# Minibinder variants against the plasmid pRiA4b ORF-3-like protein

Target, the plasmid pRiA4b ORF-3-like protein: MVLKSTTKRRSPTILQFRIFLKDVSPMVWRRVQVPSTMTLREFHGVLQVVMGWESIHLYQFVIRTVRYGSWETAANSPKVALDDLKLGKGSRFLYEYDLNIPWEHEIRLEERGSVKPETRYPNCPGGDGNCPQEDCGGPEGWMWRQDNAFGYEMVEDGGDAGRCVAPAVP

Starting minibinder: MIHTFTIFDNDTGEPIGTVDFDPDAKPDDDAARFMVLTMPDGALAWFYLDPDDDNIASLLVRDKDTGEITTFLAKKN

Computed backbone of the complex, before any changes:
């Protein structure tokens, strides 16, 4: 039995997001569930893990035209909690990683819920598509490598299957 | 100061490893509560302190070969 020792001060809301990697084919997407108390800086970390990336480049979120992210971009601080962004169901925003050769993601808030017993957060309950290697030359480089797989490192590392472990095991 | 957390298997509850976390490793970030790490087997992982209890953390691990993502419980020693 997994008990998350939630204090009785405030029960966190769980936010379920769908993340789409733009400009790649076949489609690459992930679904994540995170506590609403998570900051954008921490959310960046979750996004890096689900994409298989090492967080070595600058990033930003663009939410209602406001930028949050790496200080080098003069963006607002990413230490803003998801709760404070006032996201509604169906809200969409951008996440950009590697601001020279950008990987752009569309992120959609799908649902809000309460913490489920025996479930650990953050988690990744769904996804599909092979994640590109982060330094493959962006979407154009990834698409070129897929079209020219012979003789390149795509044979075993053509991205991963993106299988996510279902949350909660009894 | 470096804190050691024990990682527990999701099915058996037995210890399966440890992770060291140094909240002071980023001197310009007073609220460091997470880190990226590469596990000894090469898996990419993201460690997060529980927002209400610094003795508990979640470890989000992505298998380097399959891409399977598993969240583990970690407890401070």
């Amino acid at each position: 039995m997994v008990l998350k020792s939630t204090t009785k001060r405030r029960s966190p809301t769980i936010l379920q997001f769908r993340i789409f990697l733009k400009d790649v084919s076949p489609m690459v997407w992930r679904r994540v569930q995170v506590p609403s108390t998570m900051t954008l800086r921490e959310f960046h970390g979750v996004l890096q893990v689900v994409m298989g990336w090492e967080s070595i480049h600058l990033y930003q979120f663009v939410i209602r035209t406001v930028r949050y992210g790496s200080w080098e971009t003069a963006a607002n601080s990413p230490k803003v909690a998801l709760d404070d962004l006032k996201l509604g169901k169906g809200s969409r925003f951008l996440y950009e990683y590697d601001l020279n050769i950008p990987w752009e993601h569309e992120i959609r808030l799908e649902e809000r819920g309460s913490v489920k017993p025996e479930t650990r957060y953050p988690n990744c309950p769904g996804g599909d598509g092979n994640c590109p290697q982060e330094d493959c030359g962006g979407p154009e480089g990834w698409m070129w490598r897929q079209d020219n797989a012979f003789g390149y490192e795509m044979v075993e590392d053509g991205g991963d299957a993106g299988r996510c472990v279902a949350p909660a095991v009894p | 100061m470096i804190h050691t957390f024990t990682i527990f298997d999701n099915d058996t509850g037995e210890p399966i490893g440890t992770v060291d976390f140094d909240p002071d490793a980023k001197p310009d970030d007073d609220a460091a509560r997470f880190m990226v790490l590469t596990m000894p087997d090469g898996a990419l992982a993201w460690f997060y302190l529980d927002p209400d209890d610094d003795n508990i953390a979640s470890l989000l691990v992505r298998d380097k070969d399959t891409g399977e993502i598993t969240t583990f419980l970690a407890k401070k020693n």

All structures and binding effects described here were computed, not measured.

## I to V at position 69

The binder's I69, on strand 6, lay against target V50 and C124 and made backbone hydrogen bonds with target R163 and V165. The change to valine was predicted to be neutral for binding relative to the parent sequence, meaning the best design so far (here, the starting one).

V69 kept both packing partners, but the pose shifted, the backbone bonds disappeared and binder L60 left target V49. Apparently neither those contacts nor the extra methyl group was essential. The parent sequence stayed as it was.

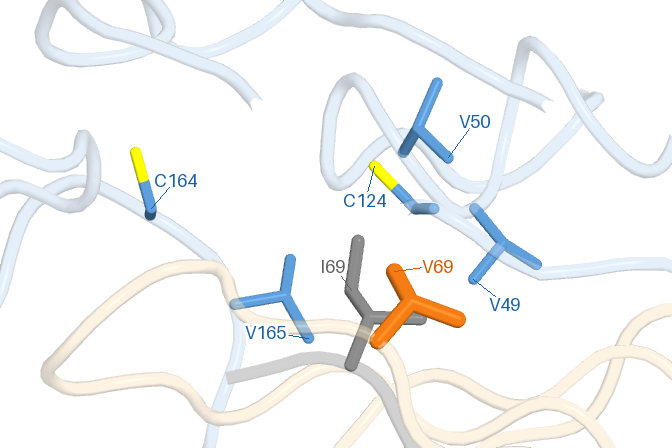
I to V at position 69, with the old side chain in gray, the new one in orange and target residues, including V50, C124 and V165, in blue. Here and below, any dashes link polar atoms that lie close in one sampled model; a bond that most other predictions lack is treated as absent in the text.

## K to Y at position 26, L to F at position 44 and R to P at position 62

Binder K26 sat in a loop near the like-charged target R41, and L44 on strand 4 touched target G52 and W53. R62 on strand 5 contacted target V49 and G52 and formed a salt bridge with target D160. This variant's predicted affinity sank far below that of the parent sequence, and it was dropped.

No reliable pose emerged. Proline is a plausible culprit, since it lacks the backbone NH used in strand pairing, but the three mutations were not separated.

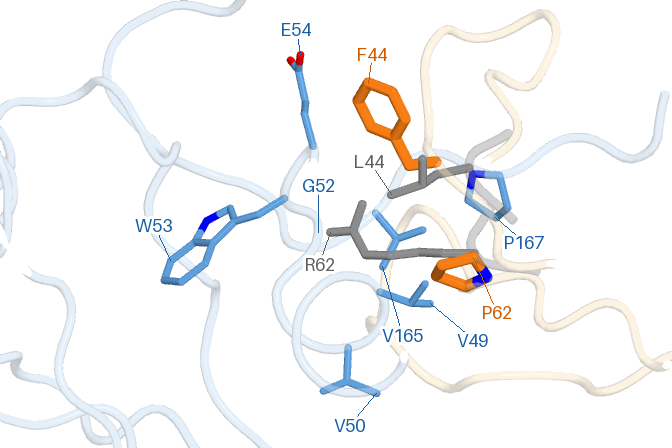
R to P at position 62 and L to F at position 44, with target residues including V49, G52 and W53.

## G to N at position 67

Binder G67, on strand 6, only grazed target R163. With asparagine there, modelled binding was impaired, so glycine stayed.

The complex was too uncertain for its contacts to be read. Glycine may permit a backbone shape or a close approach that a larger residue makes difficult.

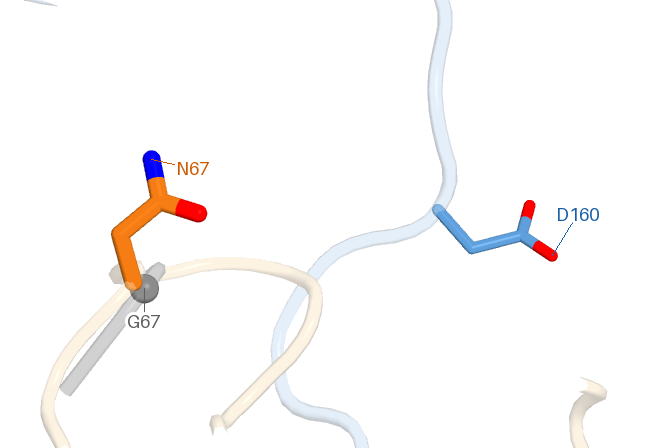
G to N at position 67, shown with target D160.

## S to Y at position 58

Binder S58, on strand 5, hydrogen-bonded to the backbone of target Y121. The change to tyrosine hurt predicted binding and was not kept.

This variant could not be placed on the target with confidence. Tyrosine carries its hydroxyl much farther out than serine does, so it probably could not make the same bond, and its ring may have crowded the site.

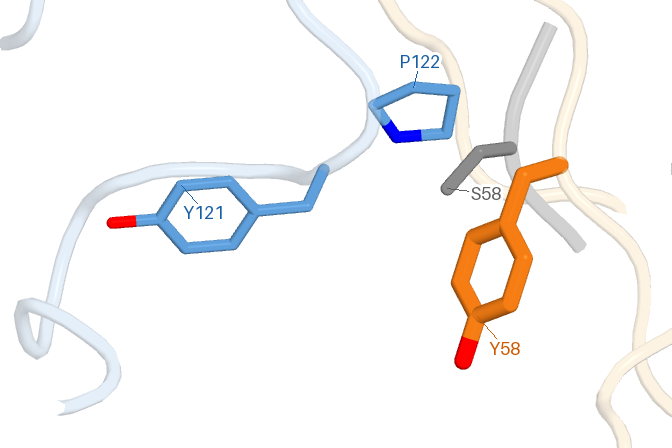
S to Y at position 58, with target Y121 and P122.

## T to R at position 38, D to E at position 52 and I to L at position 69

Binder T38 on strand 3 and D52 in a loop had no consistent target contacts, while I69 rested on target V50 and C124. The variant's computed affinity rose above that of the parent sequence, and all three mutations were carried forward.

In a shifted pose, R38 formed a salt bridge with target E54, and E52 brushed target K8, R10, S11 and P12. L69 kept the old packing without the backbone bonds to target R163 and V165. Binder W46 gained a hydrogen bond to the backbone of target E42, while binder R62 lost its salt bridge to target D160. The new charge pair is an appealing explanation, but no single mutation can be credited.

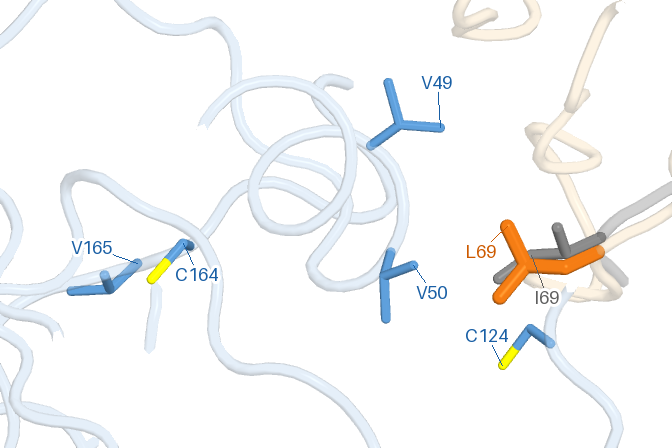
I to L at position 69, with target residues including V49, V50 and C124.

## L to S at position 69

The binder's newly installed L69 touched target V50 and C124. With serine in its place, predicted binding was greatly improved, and this variant became the parent sequence.

S69 retained only the contact with C124, and the binder moved. Its Y48 gained hydrogen bonds to the backbone of target E42 and V46, its W46 traded target M38 for H44, and its L44 left target G52 and W53. A small polar residue may have allowed a better overall seating than the branched, hydrophobic isoleucine, valine or leucine did.

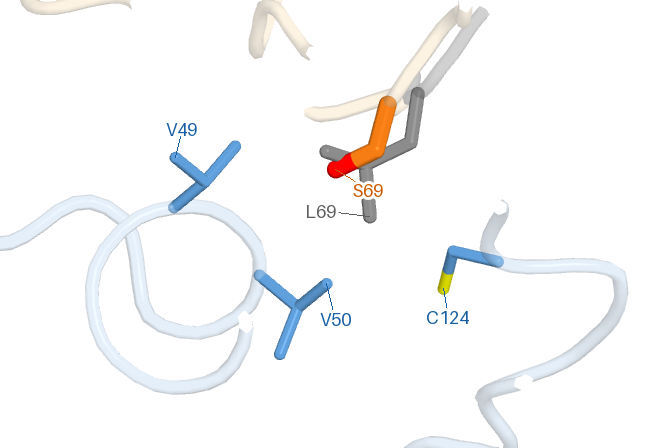
L to S at position 69, with target V49, V50 and C124.

## P to Q at position 51

P51, in a binder loop, nestled against target P12 and P35. The change to glutamine was computed to hurt binding, so proline was retained.

Q51 still touched both prolines and added a hydrogen bond to target T37, while binder W46 lost contact with target H44. Proline's rigidity may have held the loop in a useful shape, which an added hydrogen bond could not make up for.

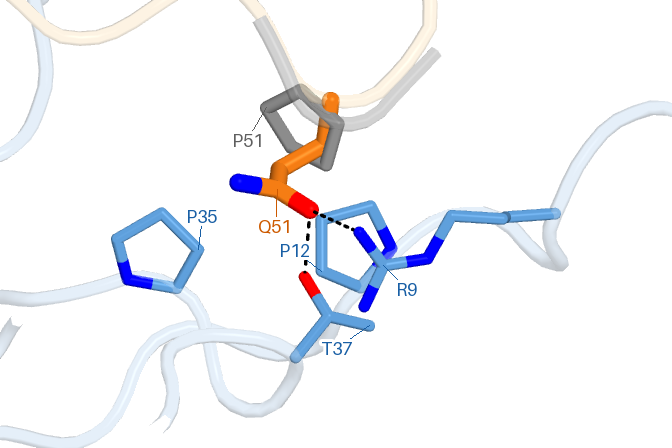
P to Q at position 51, with target R9, P12, P35 and T37.

## A to D at position 31

A31 lay in a binder loop and had no lasting contact with the target. The aspartate variant's expected affinity fell far below that of the parent sequence, and it was discarded.

D31 made only glancing contact with target R41. The pose shifted, and although binder L44 regained target W53, binder Y48 lost its bonds to the target backbone and W46 left target H44. The carboxylate may have disturbed the loop or lost water without finding a good partner. A nearby arginine evidently does not guarantee a salt bridge.

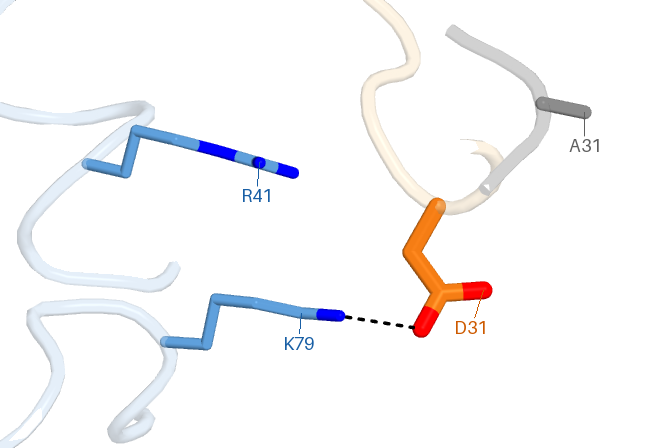
A to D at position 31, with the old binder laid onto the new pose and target R41 and K79 drawn.

## W to F at position 46

Binder W46, on strand 4, lay over target H44, G45 and V49. Modelled binding was improved with phenylalanine, and the mutation joined the parent sequence.

The binder resettled, with F46 against target M38, E42, G45, V46, V49 and P122. Binder Y48 exchanged its bonds to the target backbone for one to the E42 side chain, binder D28 paired with target R41, and binder L60 reached target N123. Target G45 has no side chain and lets a partner come close to its helix, so removing the bulky indole may have allowed a snugger fit.

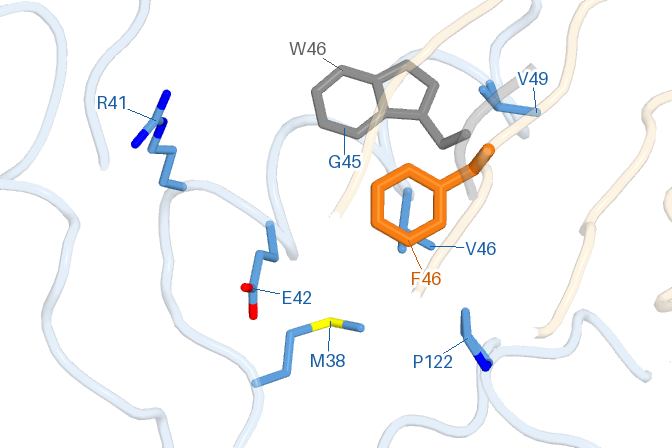
W to F at position 46, with target residues including M38, E42, G45, V46, V49 and P122.

## F to G at position 46

This mutation removed the binder ring that spanned target M38, E42, G45, V46, V49 and P122. The change was predicted to be neutral for binding, and F46 remained.

G46 scarcely reached target V49, but the pose shifted and binder F34 moved from target R41 onto G45, V46 and V49. The binder's D28 salt bridge and Y48 hydrogen bond were lost. A neighboring ring seems to have covered the vacated surface, which suggests that the patch can be served from more than one position.

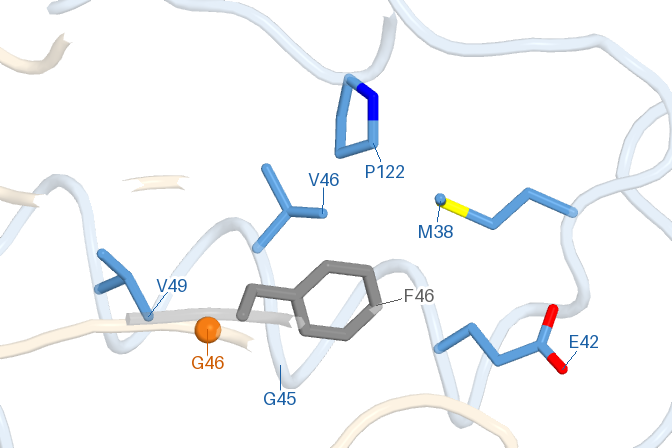
F to G at position 46, with target M38, E42, G45, V46, V49 and P122.

## D to S at position 53

The binder's loop residue D53 had no regular partner on the target. The serine variant's predicted affinity dropped below that of the parent sequence, so aspartate stayed.

S53 found no partner either, and the local contacts do not explain the result. Farther away, binder Y48 lost its hydrogen bond to target E42 and binder T71 left target N123, hinting at an indirect effect through loop shape.

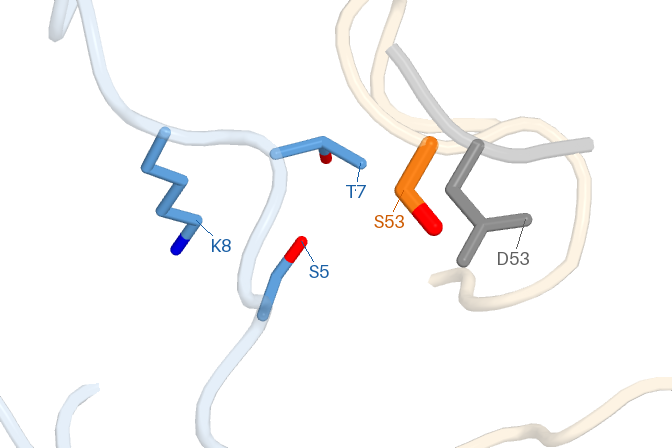
D to S at position 53, with target S5, T7 and K8.

## F to L at position 46

Binder F46 covered the target helix around G45 and extended to target M38 and P122. With leucine, computed binding was preserved, and the parent sequence was left unchanged.

L46 touched only target G45 and V46. As with glycine, the smaller footprint suggests that the full spread of phenylalanine's contacts was dispensable.

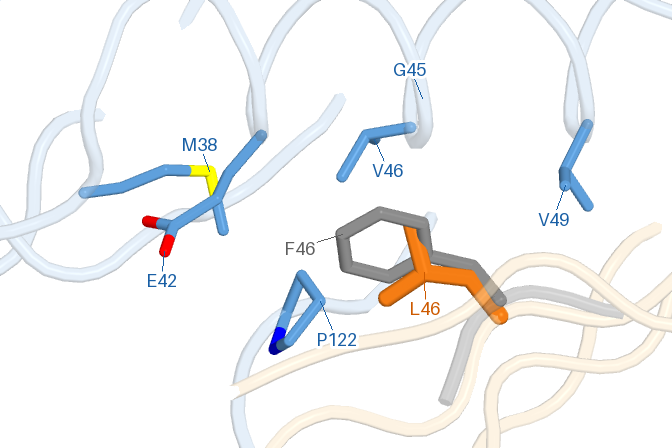
F to L at position 46, with target M38, E42, G45, V46, V49 and P122.

## D to Y at position 50

D50, in a binder loop, did not steadily engage the target. The change to tyrosine was neutral for predicted binding and was not carried forward.

Y50 leaned on target M1 and V2 and hydrogen-bonded to their backbone and to that of target Y121. Binder Y48, however, lost its bond to target E42. The gains and losses may have cancelled, and contacts with a potentially mobile chain end may be worth little.

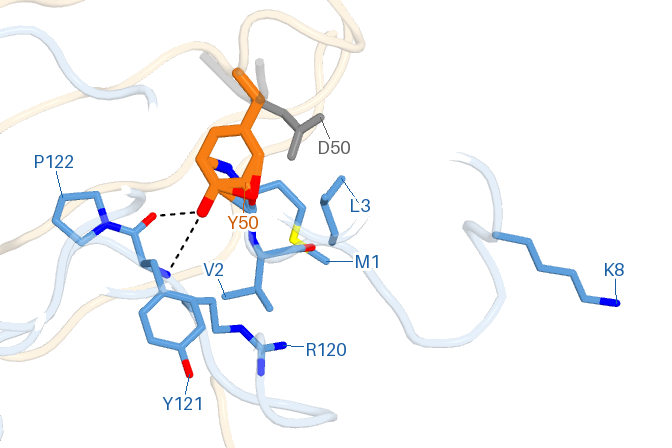
D to Y at position 50, with target residues including M1, V2 and Y121.

## R to N at position 62

By this point, binder R62 stretched along target V49, V50, M51 and G52, hydrogen-bonded to the V50 backbone and approached the like-charged target R30. The asparagine variant's modelled affinity stayed level with that of the parent sequence, which kept its arginine.

N62 touched only V49, and binder D28 lost its salt bridge to target R41. Relief from charge repulsion may have offset the lost contacts.

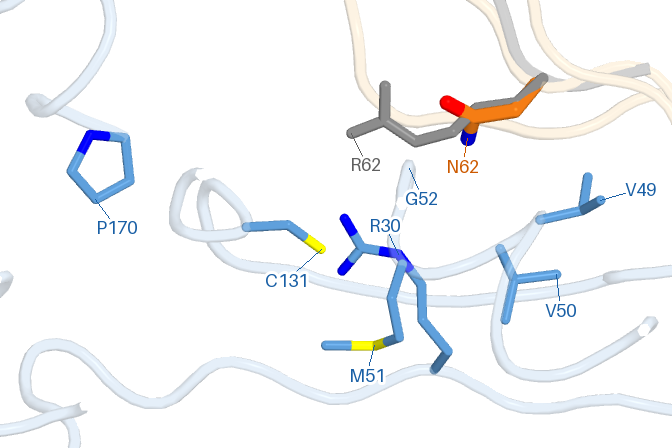
R to N at position 62, with target residues including R30, V49, V50, M51 and G52.

## F to L at position 72

Binder F72, on strand 6, just skimmed target R120. Predicted binding was preserved with leucine, and the mutation was not adopted.

L72 made the same marginal contact. Side chains alternate faces along a strand, and binder T71 and L73 both met R120, so position 72 probably pointed mostly away from the target.

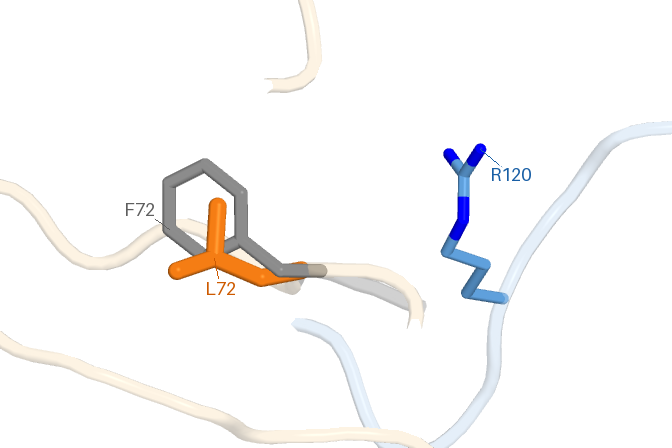
F to L at position 72, shown with target R120.

## F to Y at position 46

This mutation added a hydroxyl to the binder ring lying across target M38, E42, G45, V46, V49 and P122. The change was computed to be neutral for binding, so phenylalanine stayed.

Y46 hydrogen-bonded to the backbone of target E42 and still covered G45, V46, V49 and P122. The new bond may have done little more than repay the cost of taking the hydroxyl out of water.

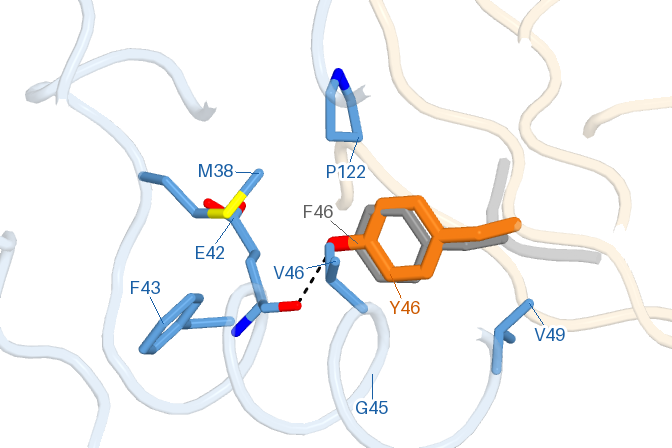
F to Y at position 46, with target residues including E42, G45, V46, V49 and P122.

## K to D at position 26

The binder's K26 still placed a positive charge close to target R41. The aspartate variant's predicted affinity climbed above that of the parent sequence, and the mutation was kept.

D26 formed a salt bridge with R41. Binder D29 also paired with that arginine, taking over from D28, which gained a backbone hydrogen bond to target K79. Turning repulsion into attraction is the likely reason for the gain.

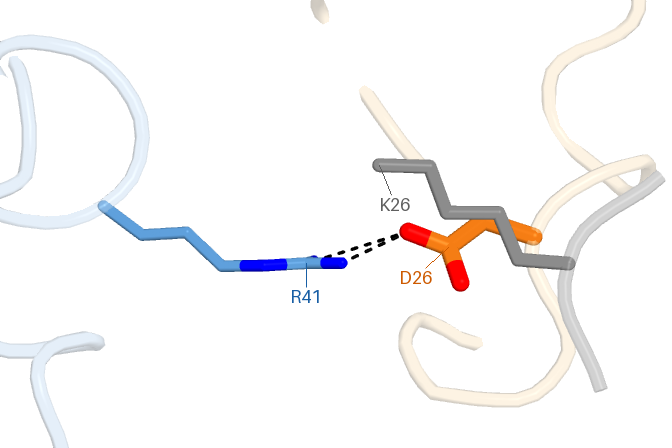
K to D at position 26, shown with target R41.

## F to I at position 46

Binder F46 continued to bridge target M38, P122 and the helix from E42 to V49. With isoleucine, modelled binding was impaired, and the variant was set aside.

I46 reached only target G45 and V49. Binder L44 slid from target V49, G52 and W53 to E54, although binder L60 gained target V49 and binder E52 bonded to the backbone of target S11. Since leucine and glycine were tolerated, smaller size alone cannot explain the loss. Isoleucine's branch next to the backbone may have fitted poorly against the helix.

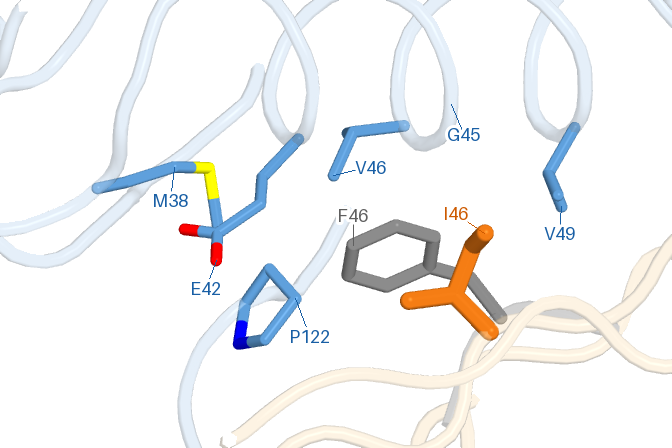
F to I at position 46, with target M38, E42, G45, V46, V49 and P122.

## The resulting design

The best design overall carried D26, R38, F46, E52 and S69. Its predicted binding was far better than that of the starting sequence, and its interface was modelled with confidence.

Final sequence: MIHTFTIFDNDTGEPIGTVDFDPDADPDDDAARFMVLRMPDGALAFFYLDPEDDNIASLLVRDKDTGESTTFLAKKN

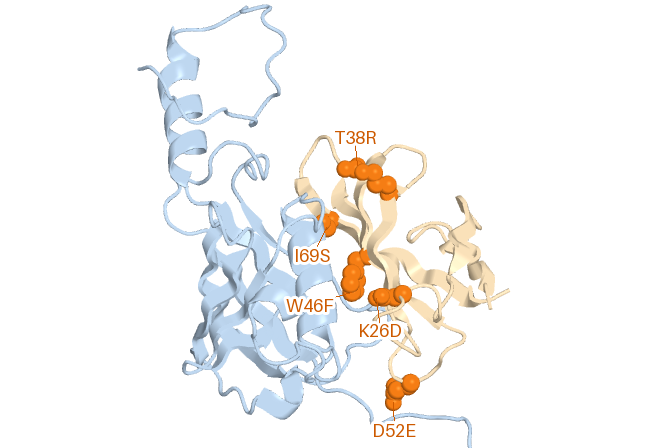
The whole final complex, with the target in pale blue, the binder in pale orange and side chains that differ from the start as orange spheres.

## What this target wants from a binder

The predictions favored hydrophobic cover over target G45, V46 and V49. At binder position 46, phenylalanine, tyrosine and leucine served about equally, as did glycine when F34 filled in, while tryptophan and isoleucine fared worse. Around that center, binder F34 met target R41 and E42, Y48 bonded to target E42, and L44 and the replaceable R62 lay along target V49 and G52. Binder L60, T71 and L73 lined the target loop from R120 to N123.

Along that loop, the predictions preferred small polar side chains: serine at binder position 58, by target Y121, and at position 69, by target C124. They also favored an acidic residue at position 26, joining D29 opposite target R41. Binder R38 suited target E54, though its contribution was never isolated.

The computed results argued against bulk at position 58, a branched hydrophobic residue at 69, lysine at 26, aspartate at 31 and possibly proline at 62. They also favored keeping binder P51, D53 and G67, which may matter more for the binder's shape than for what they touch.